A phenylalanine near the end of the chain, followed by a lysine and a terminal isoleucine, marks this site on a peptidase inhibitor family I36 protein from Varibaculum. Our binder is a nanobody. All structures here are computed, and every verdict on binding comes from a prediction rather than an experiment.

The target, possibly one domain of the protein: MSTFKRLSGALAATAMLISGIVCAPAAQAAPSCSSGYVCMWNGINGTGTKFKYSSSANHTHQIHSVYFNYRKMGTKFTTERNGRGHRITSYTPSQRGFRNWDRINWKACRSHQDFKI

The starting nanobody, numbered sequentially along its chain: EVQLVESGGGLVQPGGSLRLSCTTSTSIISFFLMGWYRQAPGKQRELVASITDEGNTDYADSMKGRFTISRDNARNTVFLEMNNLTTEDTAVYYCNALSDYGGSDIYHYWGQGTQVTVSS

Computed backbone of the complex, before any changes:
Amino acid sequence: MSTFKRLSGALAATAMLISGIVCAPAAQAAPSCSSGYVCMWNGINGTGTKFKYSSSANHTHQIHSVYFNYRKMGTKFTTERNGRGHRITSYTPSQRGFRNWDRINWKACRSHQDFKI
Amino acid sequence: EVQLVESGGGLVQPGGSLRLSCTTSTSIISFFLMGWYRQAPGKQRELVASITDEGNTDYADSMKGRFTISRDNARNTVFLEMNNLTTEDTAVYYCNALSDYGGSDIYHYWGQGTQVTVSS
Repeated sequence: MSTFKRLSGALAATAMLISGIVCAPAAQAAPSCSSGYVCMWNGINGTGTKFKYSSSANHTHQIHSVYFNYRKMGTKFTTERNGRGHRITSYTPSQRGFRNWDRINWKACRSHQDFKI
Repeated sequence: EVQLVESGGGLVQPGGSLRLSCTTSTSIISFFLMGWYRQAPGKQRELVASITDEGNTDYADSMKGRFTISRDNARNTVFLEMNNLTTEDTAVYYCNALSDYGGSDIYHYWGQGTQVTVSS
């Protein structure tokens, strides 16, 4: 699989019908998250379903990776709804960016609660 | 009642160093975020540095490399080491702490501040 990372994309789509060897991996866009949002994925490295938030919310999905991009607030991630329970982690604006979560926390989060700095 | 008491401010020459301390009246582990802010005359209060209960640190861009925040949980104290000070660092420095006590409310606590003056 690693040998397909560098295939040219120019002819990749049309060759799939012919042989399947033209399946140049689309360059996966680096995980992105608009300014003023926190983005979460149910897969590591920003894979799977993307969930995007600009305010506090409760969750039913897993979180395997996060891009924190708030500019003026922090947020904390907690094991119960409405910011209650054990605090898993928190971020402040100087910690903007992407990271994977440890597997032990993938099913733990039930909410994030924003806080003013 | 929660109290934050800053110490360590004073007069220092440019290029000098100071260490600020903030001691909490309650166990420091009850605060998920602590930090230092500063306010120069005529300016808005700005973040200098913060540290989480997990030890993750943040710095304002202009302080990175010169200032270091750390915490000592056994002594209920957060420190700010300030090196290579310039007159632009003259301000009142405030300790800040946030707690949620396992609930949905966020409680903000502020110290009274300690003056840092950098002057030749």

Each round edits the template, the best nanobody so far, and is compared with it.

## Round 1: S104T

In CDR3, S104 hydrogen-bonds through its backbone to target Q113. Does an extra methyl matter? The predicted effect is negative. No reliable pose emerges, perhaps because branching constrains the loop.

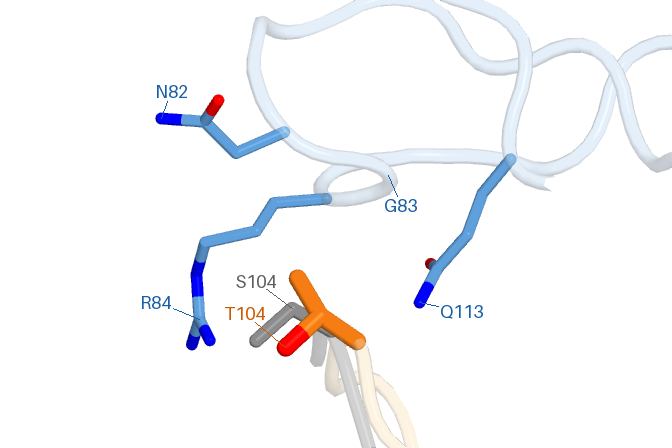
S104T near target N82, G83, R84 and Q113, with the old side chain gray, the new orange and the target blue. Throughout, dashed lines are the polar contacts of just the one model drawn; the text goes by what most predictions agree on, which may be fewer bonds.

## Round 2: L33I

L33, in CDR1, rests against target T92 and F115. Can its isomer stand in? Predicted affinity is lower, and the binder's placement becomes uncertain. A branch next to the backbone may fit poorly here.

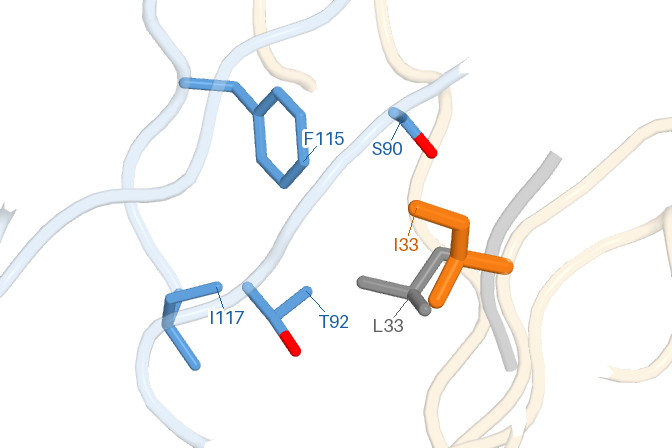
L33I, overlaid on the template's pose, near target T92, F115 and I117.

## Round 3: N56S

N56, in CDR2, only grazes target Q95. What happens if we shorten it? The predicted effect is negative, with no dependable pose. So faint a contact does not explain that.

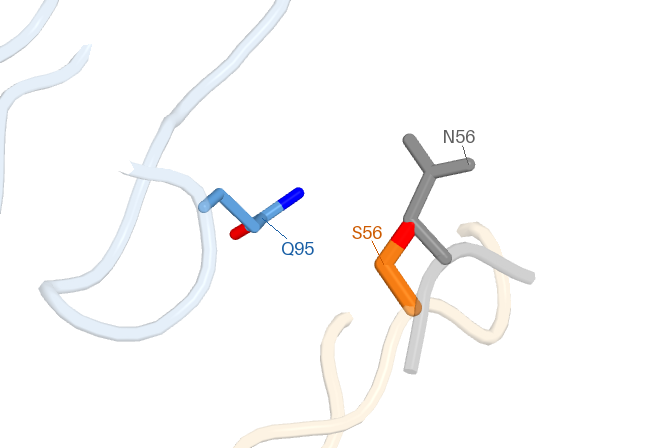
N56S beside target Q95.

## Round 4: D58L

D58, in CDR2, hydrogen-bonds to target T92 and lies against S94 and Q95. How does a similarly sized hydrocarbon fare? Predicted affinity is lower. The pose is unresolved, plausibly because leucine cannot hydrogen-bond to this polar loop.

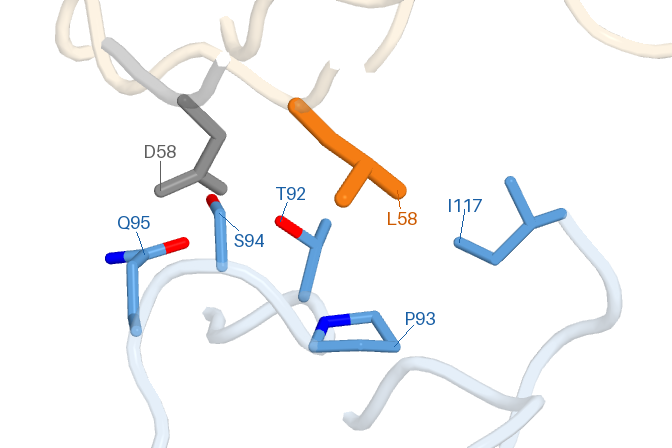
D58L beside target T92, S94 and Q95.

## Round 5: L33S

What if L33, against target T92 and F115, becomes small and polar? The predicted effect is negative. No convincing complex forms; serine probably offers the aromatic ring too little surface.

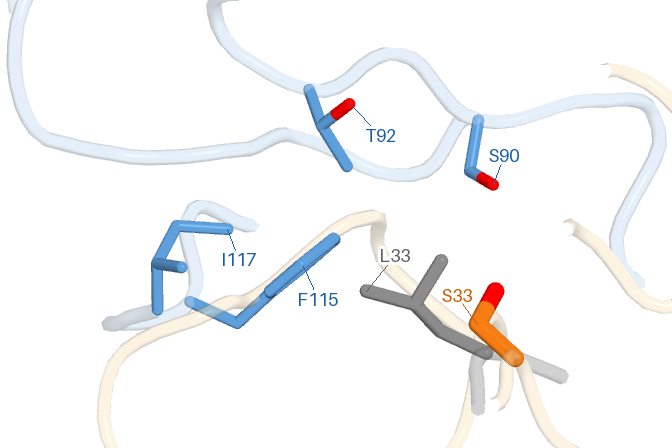
L33S, overlaid on the template's pose, near target T92, F115 and I117.

## Round 6: G102A

G102, in CDR3, shares a backbone hydrogen bond with target G85. What does giving it a side chain do? Predicted affinity is higher, and G102A joins the template.

The alanine makes no lasting contact. Binder L33 shifts from target T92 to I117, D58 also reaches I117, N56 settles against Q95, and G103 loses its bond to K76. Alanine may help indirectly, by restricting the loop's shape.

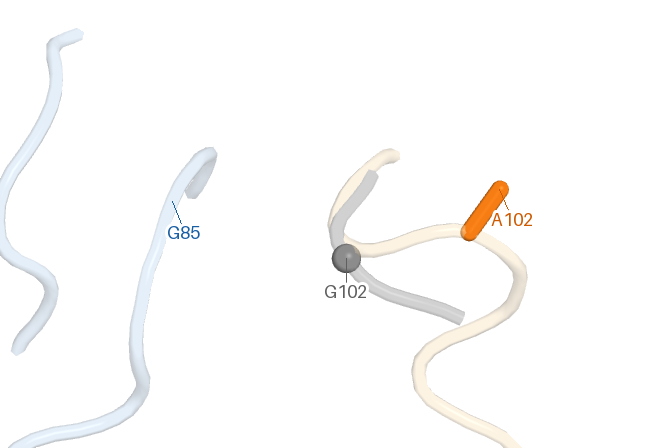
G102A beside target G85.

## Round 7: D58E

D58 now hydrogen-bonds to target T92 and S94 and touches I117. What about the same charge with longer reach? The predicted effect is negative, and no trustworthy pose remains. Evidently charge alone is not enough.

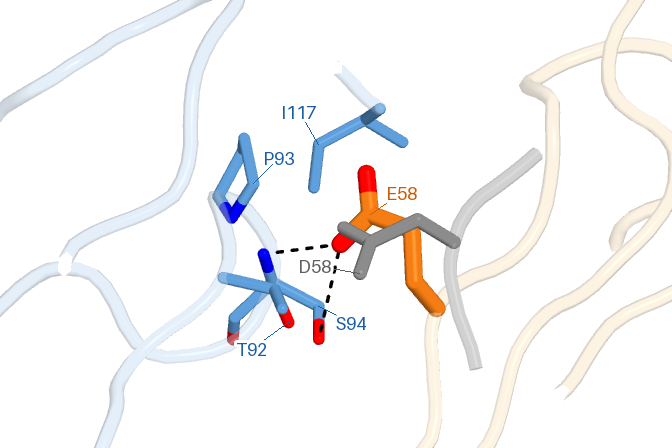
D58E near target T92, S94 and I117.

## Round 8: F32L+D58E+S104G

F32, in CDR1, lies against target R87 and F115, D58 bonds to T92 and S94, and S104 skims K76, G83, R84 and Q113. How do these edits behave together? Predicted affinity is higher, and all three carry forward.

L32 keeps its predecessor's partners and adds target K76. E58 keeps the hydrogen bonds and lies along T92, P93 and S94, while G104 remains peripheral. Binder E54 gains a bond to target T89, and I106 leaves K76. Since D58E alone lowered predicted affinity, context seems to matter, and no single edit earns the credit.

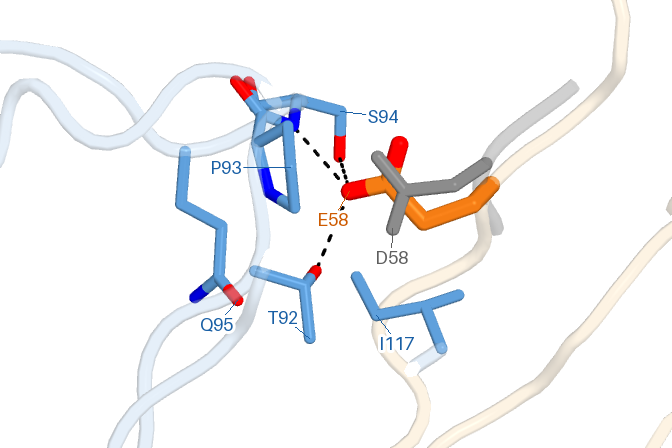
D58E beside target T92, P93 and S94.

## Round 9: L32Q

L32 nestles against target K76, R87 and F115. Would an amide suit those charged neighbors? The predicted effect is strongly negative, with no credible pose. Lysine and arginine have hydrocarbon stems, which, with the phenyl ring, probably favor a nonpolar partner.

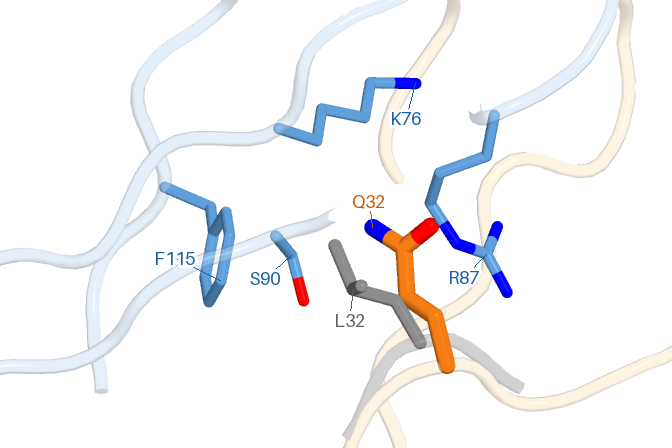
L32Q, overlaid on the template's pose, near target K76, R87 and F115.

## Round 10: E58V

E58 bonds to target T92 and S94 and covers P93. Can valine take over? Predicted affinity is far lower, and the docking becomes uncertain. Like leucine, valine has no side-chain acceptor for the loop's hydroxyls, a likely cost.

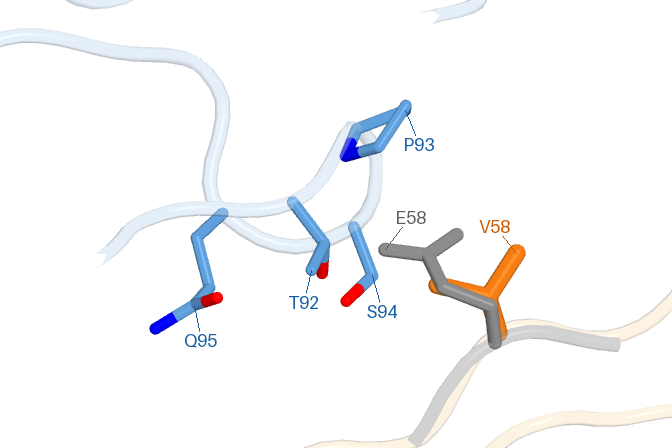
E58V beside target T92, P93 and S94.

## Round 11: N56S

N56 now leans on target Q95. How does serine do in this setting? The predicted effect is negative. S56 keeps that contact and bonds to target S94, but binder L32 loses K76 and E54 loses T89. Those losses may outweigh the new bond.

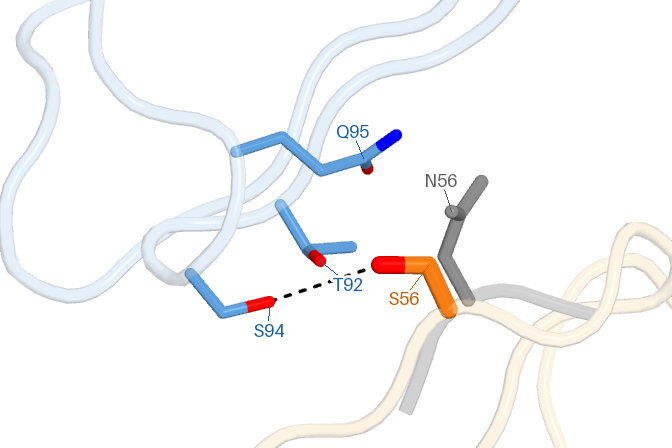
N56S near target S94 and Q95.

## Round 12: D53V

D53, in CDR2, forms a salt bridge with target R87. What follows from removing its charge? Predicted affinity is much lower. Valine hardly reaches R87, and the L32 and E54 contacts with target K76 and T89 vanish. The bridge probably helps seat the neighboring residues.

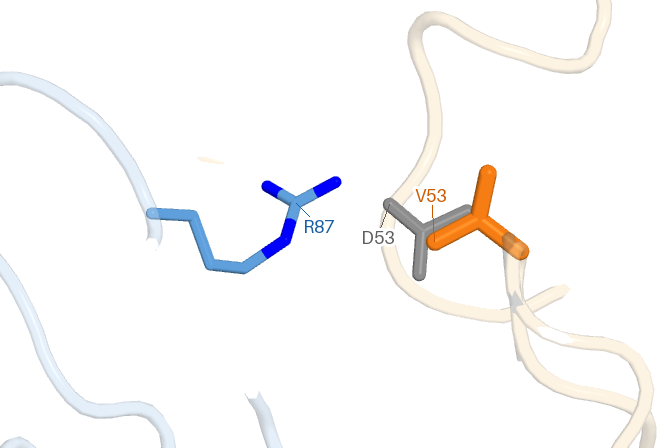
D53V beside target R87.

## Round 13: S50V

S50, in CDR2, brushes the target's terminal I117. What does valine make of that spot? The predicted effect is positive, so the template takes S50V. Valine presses against I117 as binder L33 lets go of it, and E54 fits closer to target T89. Pairing nonpolar side chains likely buries the isoleucine better.

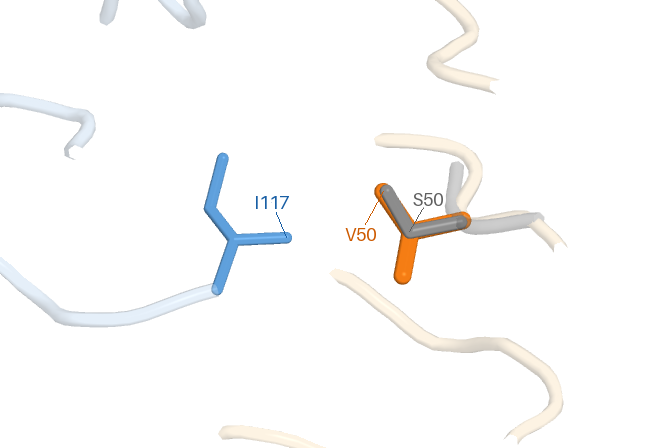
S50V beside target I117.

## Round 14: N56Y+G104V+I106Q

N56 touches target Q95, G104's backbone bonds to K76, and I106, in CDR3, rests on Q113 and F115. What do we get by changing them all? Predicted affinity is lower.

Y56 still meets Q95, but V104 and Q106 make only glancing contacts, and binder E54 loses target T89 and S90. Looser CDR3 contact may be responsible, though the edits cannot be separated.

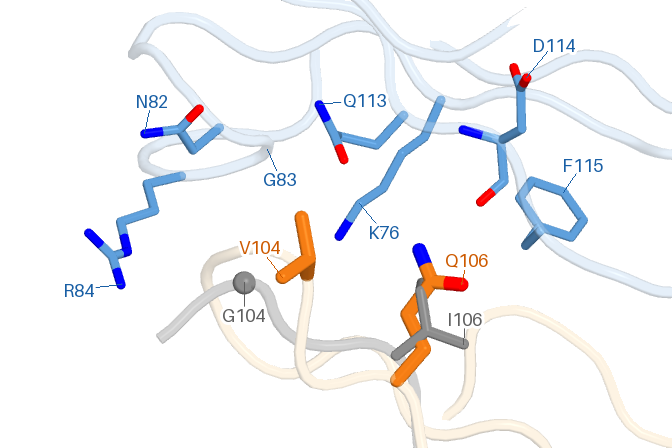
G104V+I106Q near target K76, N82, Q113 and F115.

## Round 15: G103N

G103 bonds through its backbone to target R84. Is there room for asparagine? The predicted effect is positive, and the edit is kept.

N103 scarcely meets R84, and binder E54 loses its bond to the backbone of target S90, but A102 regains the backbone bond to G85. Asparagine tolerates some turn conformations typical of glycine, so it may steady the loop.

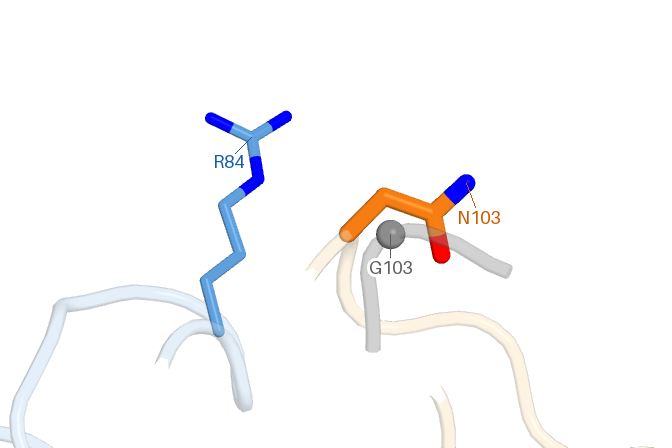
G103N beside target R84.

## Round 16: L33F

By now L33 only skims target F115. What would a ring contribute? Predicted affinity is essentially unchanged, and the template keeps leucine. F33 contacts target F115 and I117, so added contact need not pay. This position seems to accept bulky nonpolar residues that branch away from the backbone.

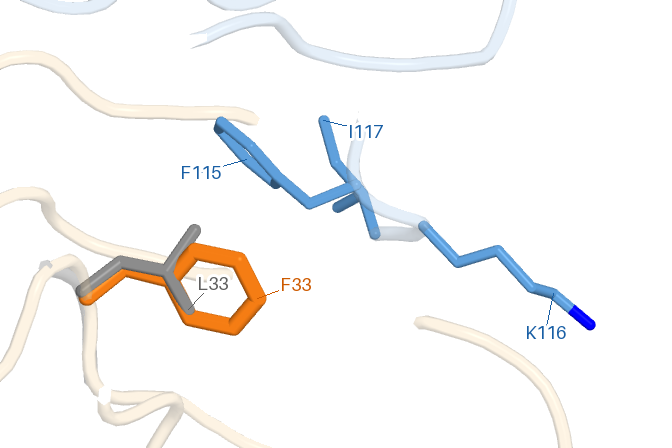
L33F near target F115 and I117.

## Round 17: L33P+E58D+H108R

L33 lightly touches target F115, E58 bonds to T92 and S94, and H108, in CDR3, bonds to the backbone of K116. How does this combination fare? The predicted effect is sharply negative, leaving no reliable pose. Proline could distort CDR1, aspartate could fall short, or arginine could repel K116; we cannot tell which.

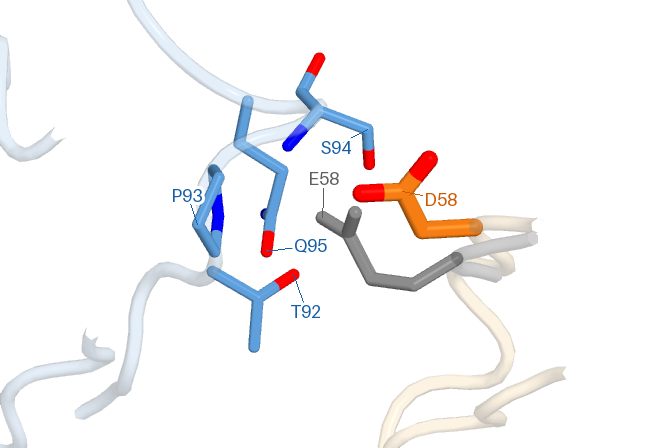
E58D, overlaid on the template's pose, near target T92, P93 and S94.

## Round 18: L32F+E58D+G104S

L32 contacts target K76, R87 and F115, E58 holds T92 through S94, and G104's backbone bonds to Q113. What if we restore the starting residues? Predicted affinity is far lower.

F32 misses K76, and D58 loses T92. S104 gains target N82, G83 and R84, and I106 regains K76, but binder Y37, E54 and A102 lose their bonds to I117, T89 and G85. The template's trio apparently supports the wider interface as a set.

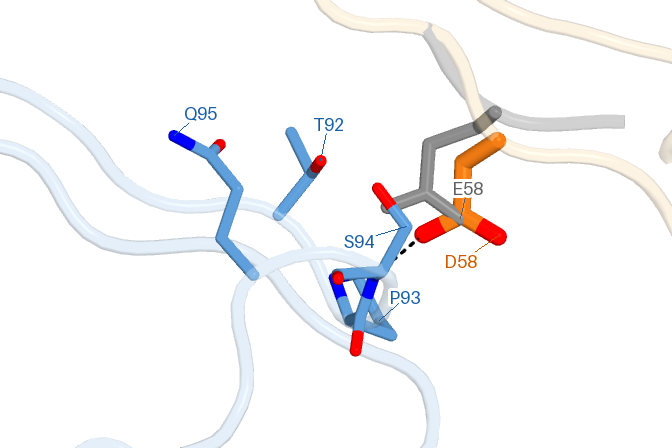
E58D beside target T92, P93 and S94.

## Round 19: I106P

I106 rests on target Q113. What does proline do here? The predicted effect is strongly negative. P106 touches Q113 and F115, yet binder L32 loses target K76 and E54 loses T89. Its rigid backbone may shift how the nanobody sits.

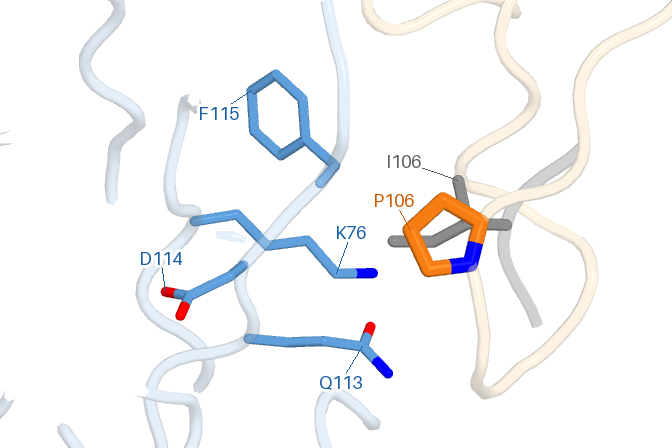
I106P near target K76, Q113 and F115.

## What this target wants

The best design comes from round 15 and carries F32L+S50V+D58E+G102A+G103N+S104G. Its predicted affinity is far higher than the start's, and its interface is modelled with confidence.

Its sequence: EVQLVESGGGLVQPGGSLRLSCTTSTSIISFLLMGWYRQAPGKQRELVAVITDEGNTEYADSMKGRFTISRDNARNTVFLEMNNLTTEDTAVYYCNALSDYANGDIYHYWGQGTQVTVSS

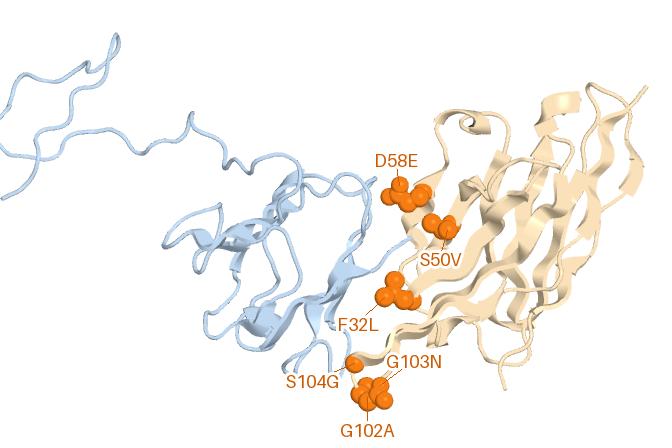
The final complex, target pale blue and binder pale orange, with side chains that differ from the start as orange spheres.

The predictions favor nonpolar cover for the target's tail: binder L32 and L98 on F115, and Y37, L47 and V50 around I117. They favor acids facing the basic residues, with binder D53 at target R87 and D100 at K76 and R87, although D100 was never varied. The target's T92 to S94 loop suits a hydrogen-bond acceptor at binder position 58, with glutamate favored only alongside L32 and G104. In CDR3, A102, N103 and G104 appear to serve loop shape and backbone bonding.

The predictions argue against a polar residue at binder position 32, serine or isoleucine at 33, hydrocarbons replacing the acids at 53 and 58, serine at 56, threonine at 104 and proline at 106. Judge an edit by the whole modelled interface, because a new local contact can come with losses elsewhere.